The chemical problem at this site on an Actinomycetota toxin was how to cover a largely greasy surface, made of aliphatic side chains, methionines and aromatic rings, while accommodating the charged residues among them. The binder was a nanobody, and numbering here runs sequentially along each chain rather than by an antibody scheme.

Target sequence: MAIEWATSADKHGIDRDDALHAIENAVYVEQEFDEPRVPGHSKPWLFIGPPRTLGGPLLEVMVEIVPPRGMVVFHVMQARQKHLDRMKDQP

Starting nanobody: EVQLVESGGGLVQPGRSLTLSCAASGFSFSTLLSGWYRQAPGKQRELVAAILVRYTFYADSVKGRFTISRDNAKNSIYLQMNSLRPEDTALYYCAAFDSRTDRQYWGQGTQVTVSS

Predicted structure:
Amino acid sequence: MAIEWATSADKHGIDRDDALHAIENAVYVEQEFDEPRVPGHSKPWLFIGPPRTLGGPLLEVMVEIVPPRGMVVFHVMQARQKHLDRMKDQP
Amino acid sequence: EVQLVESGGGLVQPGRSLTLSCAASGFSFSTLLSGWYRQAPGKQRELVAAILVRYTFYADSVKGRFTISRDNAKNSIYLQMNSLRPEDTALYYCAAFDSRTDRQYWGQGTQVTVSS
């Protein structure tokens, strides 16, 4: 079982170890939150969680589960307000 | 030395249930990602079920029939397989990813055969 990283995951310069930390320590997870990244692929999952640095800004990490082989991280950046707003809709 | 040991496979009739177990030594399943794969003869190995941190994932073909679980105290993962079908016949592998070493580990596999 492997974790793969699309080139798009590096676009915003976030260290991969911070992305993994955010997944492991996520304060919000939404499975199948958006349409598939590529037609025929699974719907992505959204993780919102902290970086390793105490007090650092929350990160948004998007993951596609690719059933034959495993998981692809395709998006990592500082969490945007539109995704932080999803957390407010939780009871 | 990392070792994953599967057990619980066997020959069963369609519609019956099996529970697969996988015990780990040399690393902890409380890591980022672990799960079960299967491979039928002449087919590609496919992901069946996984635990990503605390969240579970299932292949569409097994949703509602299979349940993955983890017991951190026993350092083990399980696959409860209900309503088994002939198409579930495969060699089932336990697998894990250790984020500290960036390494993937596999068990030797346990055979599940579903036939009349």

The site took in the target's N-terminus (M1 to I3), a helix bearing L20, I23 and E24, and strands bearing V29, W45, F47, I65 and M71. All structures and binding outcomes below were model predictions, and experiments might disagree with them.

## Mutant 1: L52I

Binder L52, in CDR2, lay against target I23, F47 and M71. The L52I variant gave a gain in predicted affinity and became the running best. Isoleucine kept target F47 and M71 and traded I23 for W45 and I65, while binder L32 picked up target I23 and binder S99 hydrogen-bonded to target E24. Branching nearer the backbone probably suited this hydrophobic patch.

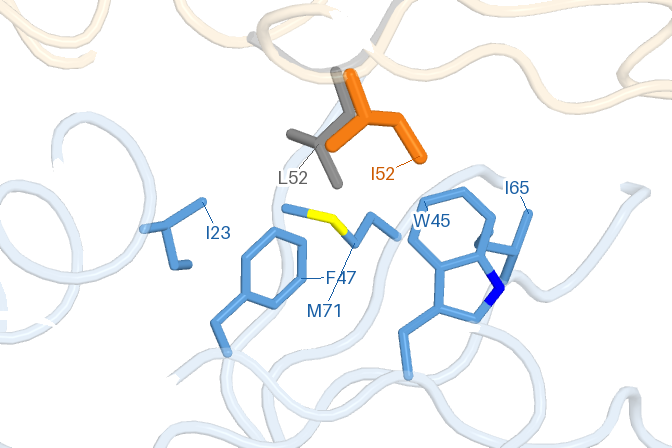
L52I with target I23, W45, F47, I65 and M71, showing the old side chain in gray, the new in orange and target residues in blue. The close-ups each come from a single predicted structure, whose polar contacts are dashed; the text counts only contacts that most of the models share.

## Mutant 2: R54K

CDR2 residue R54 only grazed target A26. What R54K did, basically, was leave predicted binding as it was, so arginine stayed. Lysine found no lasting contact, suggesting that neither side chain contributed much.

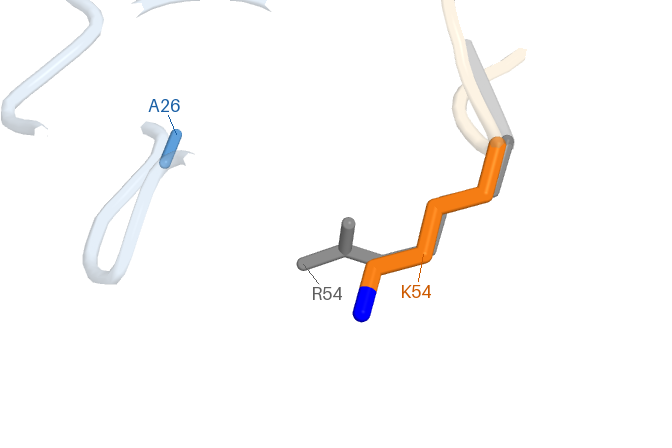
R54K beside target A26.

## Mutant 3: F57L

The ring of F57, also in CDR2, rested on target W45 and I65. Against the running best, F57L was predicted to make a poorer binder. Leucine hardly reached either residue, probably because it offered less surface. Binder Y37 also lost its hydrogen bond to the backbone of target R69, although binder F97 gained contact with target A2.

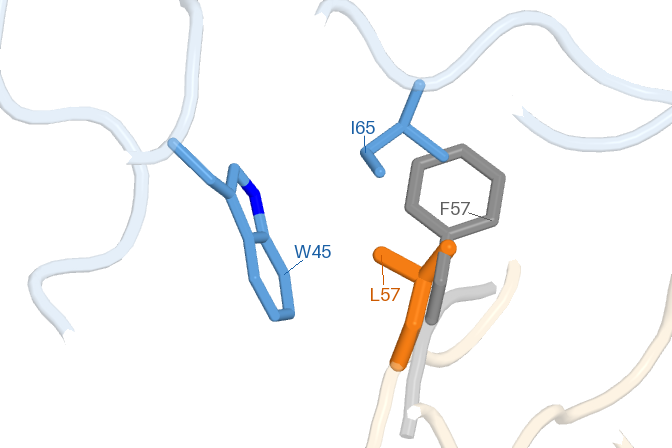
F57L with target W45 and I65.

## Mutant 4: Y55V

Y55 in CDR2 covered target V29 and W45. The effect of Y55V on predicted affinity was severely detrimental. The complex could not be modelled reliably, so the likely cause, losing a broad ring against target W45, remained an inference.

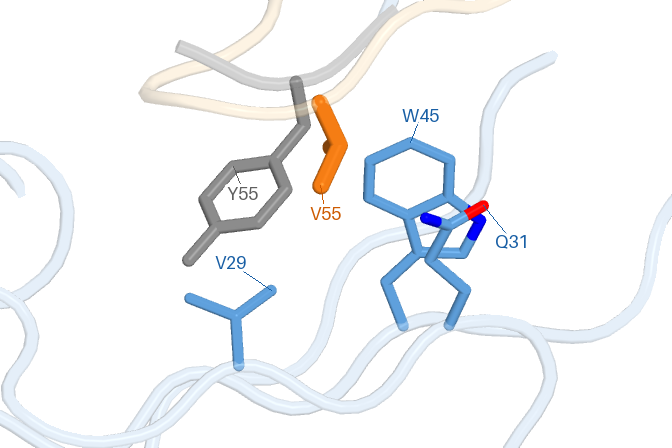
Y55V with target V29, Q31 and W45.

## Mutant 5: Q104E

Q104 in CDR3 touched target M1 and hydrogen-bonded to the backbone of target A2. Engineered into the running best, Q104E preserved computed binding and was not adopted. Glutamate kept the M1 contact without the hydrogen bond, which hinted that this bond was worth little.

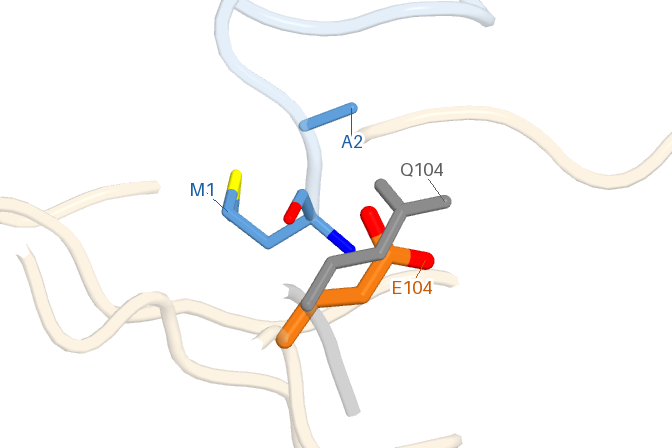
Q104E with target M1 and A2.

## Mutant 6: F57W

Binder F57 still sat on target W45 and I65. The F57W variant brought a predicted affinity gain and was carried forward. Tryptophan held both contacts and extended to target P67. Proline rings often stack well on aromatic faces, and the larger indole plausibly buried more surface.

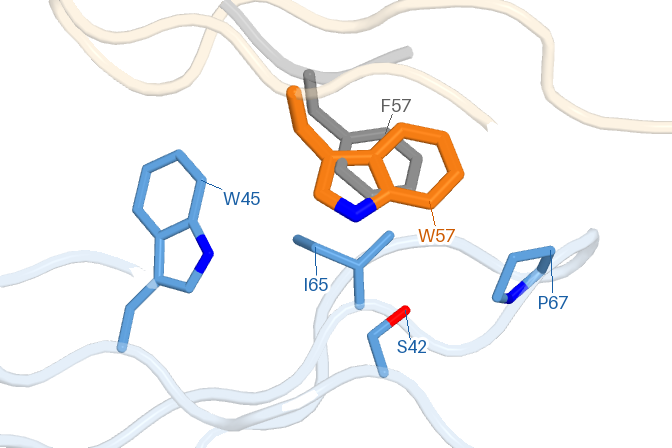
F57W with target S42, W45, I65 and P67.

## Mutant 7: L33D and T56Q

L33 in CDR1 leaned on target M1, while T56 in CDR2 only brushed target Q31 and W45. What L33D and T56Q did together was sharply reduce predicted binding. No trustworthy binding arrangement emerged. A carboxylate facing hydrophobic surface was the natural suspect, but neither replacement was tested alone.

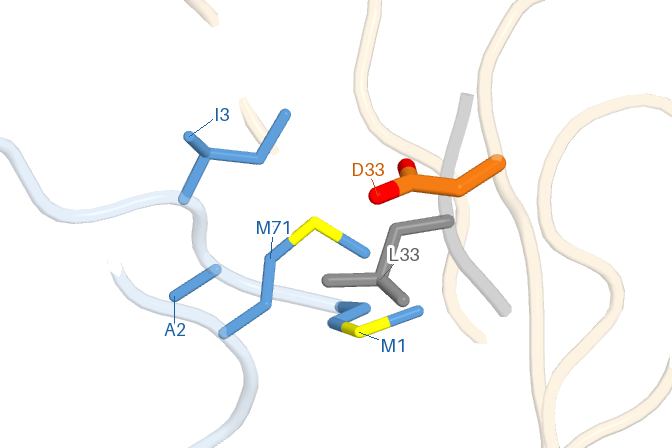
L33D with target M1, A2, I3 and M71.

## Mutant 8: Y55T

This replacement put threonine where binder Y55 met target V29 and W45. Compared with the running best, Y55T was predicted to make a far poorer binder. Threonine reached only V29. Binder I52 also lost target M71, and the salt bridge between binder K63 and target E32 disappeared. Since nonpolar valine and polar threonine both fared badly, the missing ring probably mattered more than polarity.

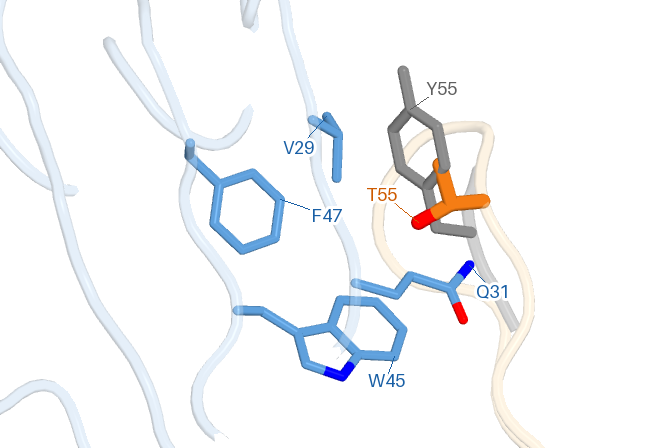
Y55T with target V29, Q31, W45 and F47.

## Mutant 9: L32W

L32 in CDR1 nestled among target I3, L20, I23 and E24. The expected effect of L32W on affinity was detrimental. Tryptophan retained those neighbours and added target M71, but binder W57 came away from target P67. The extra bulk may have shifted the nanobody enough to spoil packing elsewhere.

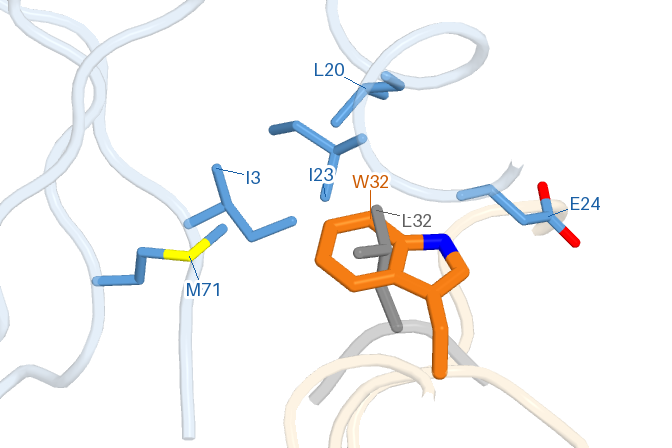
L32W with target I3, L20, I23, E24 and M71.

## Mutant 10: F97K

F97 in CDR3 lay across target M1, A2 and I3. Introduced into the running best, F97K loosened modelled binding. Lysine made only glancing contact with I3. A flexible, charged chain was presumably a poor cover for these nonpolar side chains.

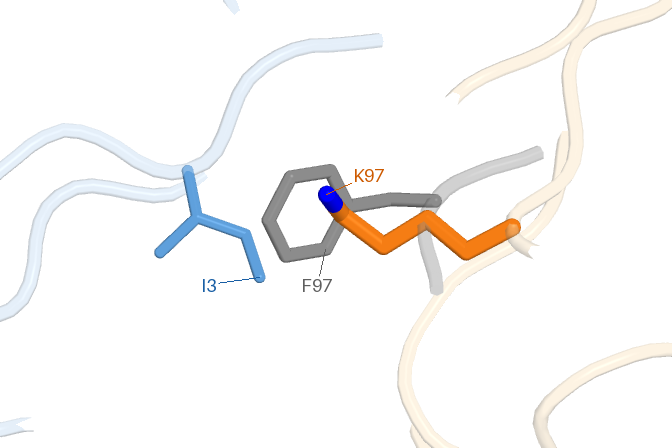
F97K with target I3, the old binder overlaid on the new pose.

## Mutant 11: W57I

Binder W57 spanned target W45, I65 and P67. The W57I variant showed a loss of predicted affinity. Isoleucine kept W45 and I65 but missed P67. The contact of binder I52 with target M71 went too, as did the salt bridge from binder K63 to target E32. As with leucine, an aliphatic side chain seemed too small here.

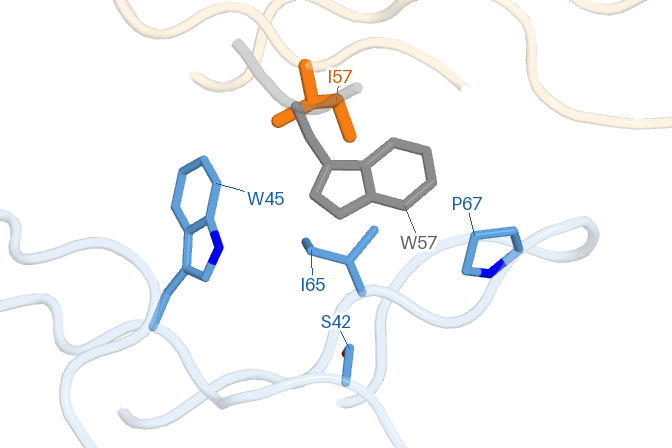
W57I with target S42, W45, I65 and P67.

## Mutant 12: I52M

At this stage binder I52 contacted target W45, I65 and M71. Basically, I52M reduced predicted binding. Methionine settled on target I23, F47 and M71, just as the original leucine had. Both ranked below isoleucine, supporting the idea that its shape directed packing usefully toward W45 and I65.

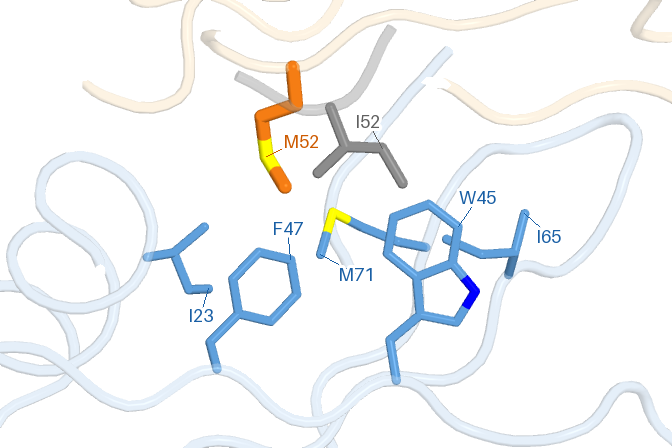
I52M with target I23, W45, F47, I65 and M71.

## Mutant 13: S34A and T56P

S34 in CDR1 had marginal contact with target M1, as did binder T56 with target Q31 and W45. Against the running best, S34A with T56P was predicted to make a far better binder, and both were kept. The contacts stayed just as faint and did not explain the result. Proline might have stiffened the backbone between binder Y55 and W57, or alanine might have improved internal packing, but their contributions could not be separated.

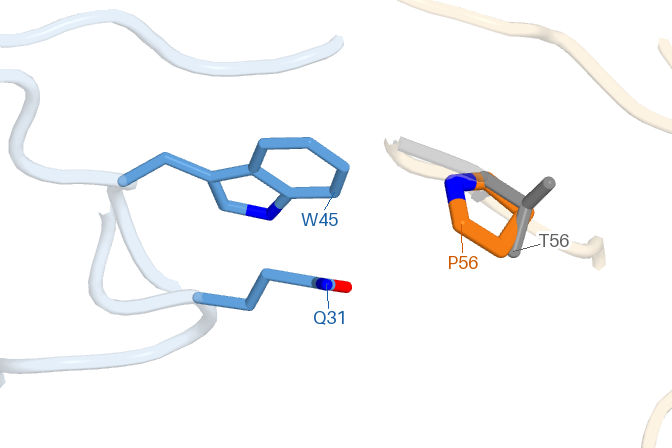
T56P with target Q31 and W45.

## Mutant 14: T31P

T31 in CDR1 had no persistent contact with the target. The effect of T31P on computed affinity was beneficial, and it joined the running best. Proline made no lasting contact either, but binder L33 gained target M71 while binder L32 lost target I3. The benefit was probably indirect, through the shape or rigidity of the loop.

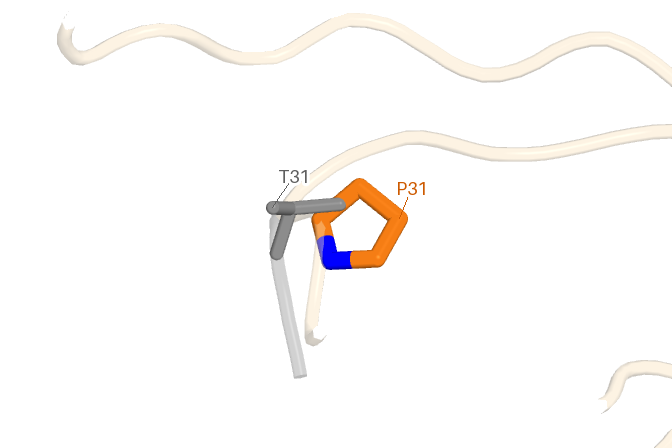
T31P, with no target residue near enough to draw.

## Mutant 15: A50L

A50 in CDR2 skimmed target M1 and I65. Built into the running best, A50L preserved predicted binding, so alanine stayed. Leucine pressed against target I65 and G70, and binder L33 and A95 gained target A2 and M1, respectively. However, binder W57 lost a hydrogen bond it had by then formed with target S42, so gains and losses may have cancelled.

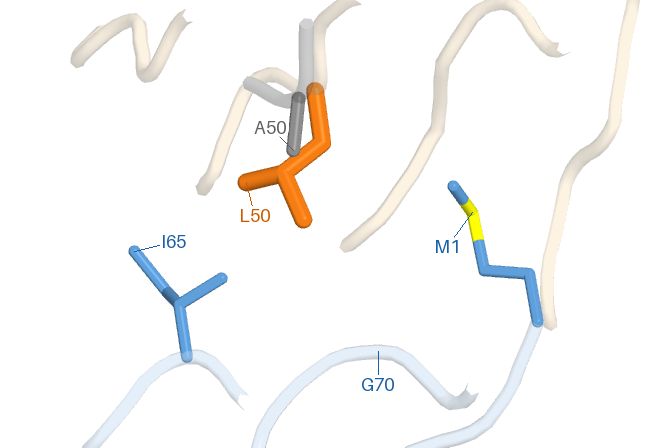
A50L with target M1, I65 and G70.

## Mutant 16: S30N

S30 in CDR1 had no regular partner on the target. The S30N variant came out level in predicted affinity and was not retained. Asparagine found no partner either, consistent with a mild polar swap outside the interface.

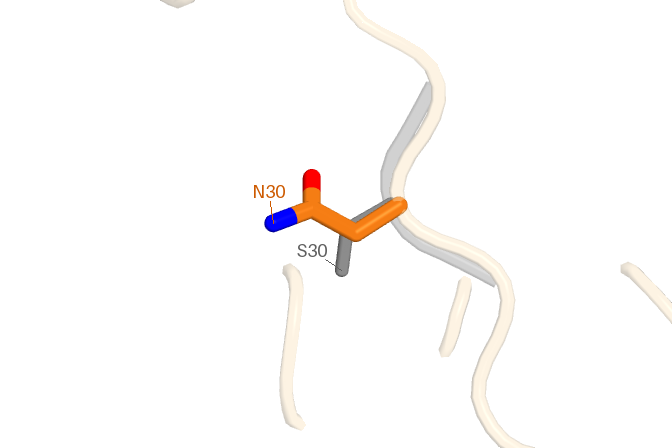
S30N, with no target residue close enough to show.

## Mutant 17: W57H

Binder W57 lay on target W45, I65 and P67 and hydrogen-bonded to target S42. Relative to the running best, W57H was predicted to leave a poorer binder. Histidine held only W45 and I65. Binder Y55 lost target F47, and binder L33 exchanged target M71 for A2. A small, more polar ring apparently could not replace the indole's reach.

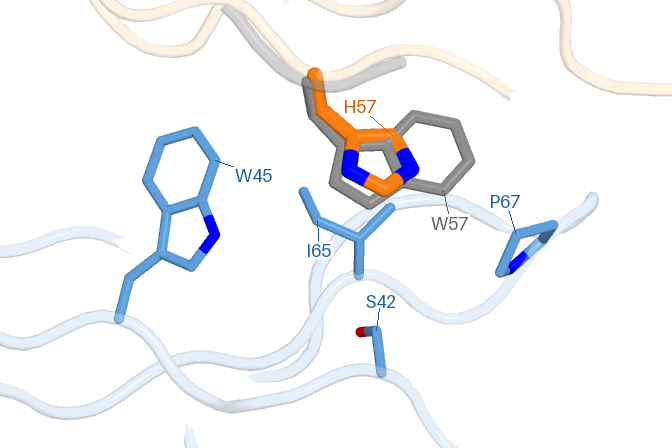
W57H with target S42, W45, I65 and P67.

## The final design and what the target wanted

The overall best was mutant 14, carrying T31P, S34A, L52I, T56P and F57W. It was predicted to bind far better than the starting nanobody, and its interface was modelled with confidence.

Final sequence: EVQLVESGGGLVQPGRSLTLSCAASGFSFSPLLAGWYRQAPGKQRELVAAIIVRYPWYADSVKGRFTISRDNAKNSIYLQMNSLRPEDTALYYCAAFDSRTDRQYWGQGTQVTVSS

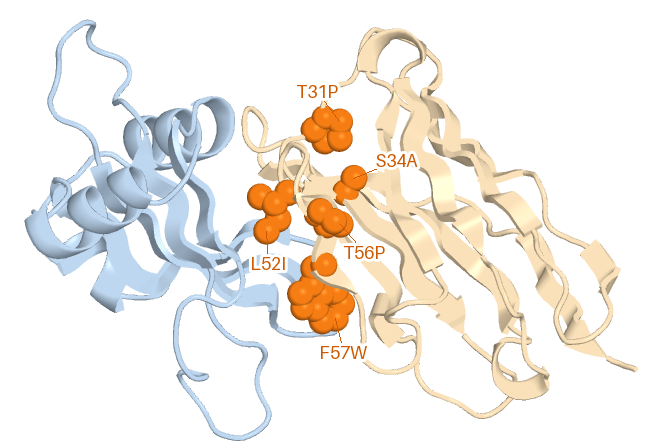
The final complex, with the target pale blue, the binder pale orange and side chains that differ from the start as orange spheres.

The predictions favored a closely fitted hydrophobic face, with CDR2 gathered around target W45. On the binder, that meant isoleucine at 52 rather than leucine or methionine, the tyrosine ring at 55 over target V29, W45 and F47, and tryptophan at 57 to reach target P67 and S42. Binder L32 covered the target helix, while binder L33 and F97 covered the N-terminus. Proline at 31 and the pairing of A34 with P56 were also favored despite little direct contact, possibly because they supported the binding loops.

The replacements to avoid, by these predictions, were smaller side chains at binder 55 or 57, tryptophan's bulk at 32, lysine at 97 and, less certainly, aspartate at 33. Conservative polar swaps at 30, 54 and 104, like the larger leucine at 50, offered no expected gain.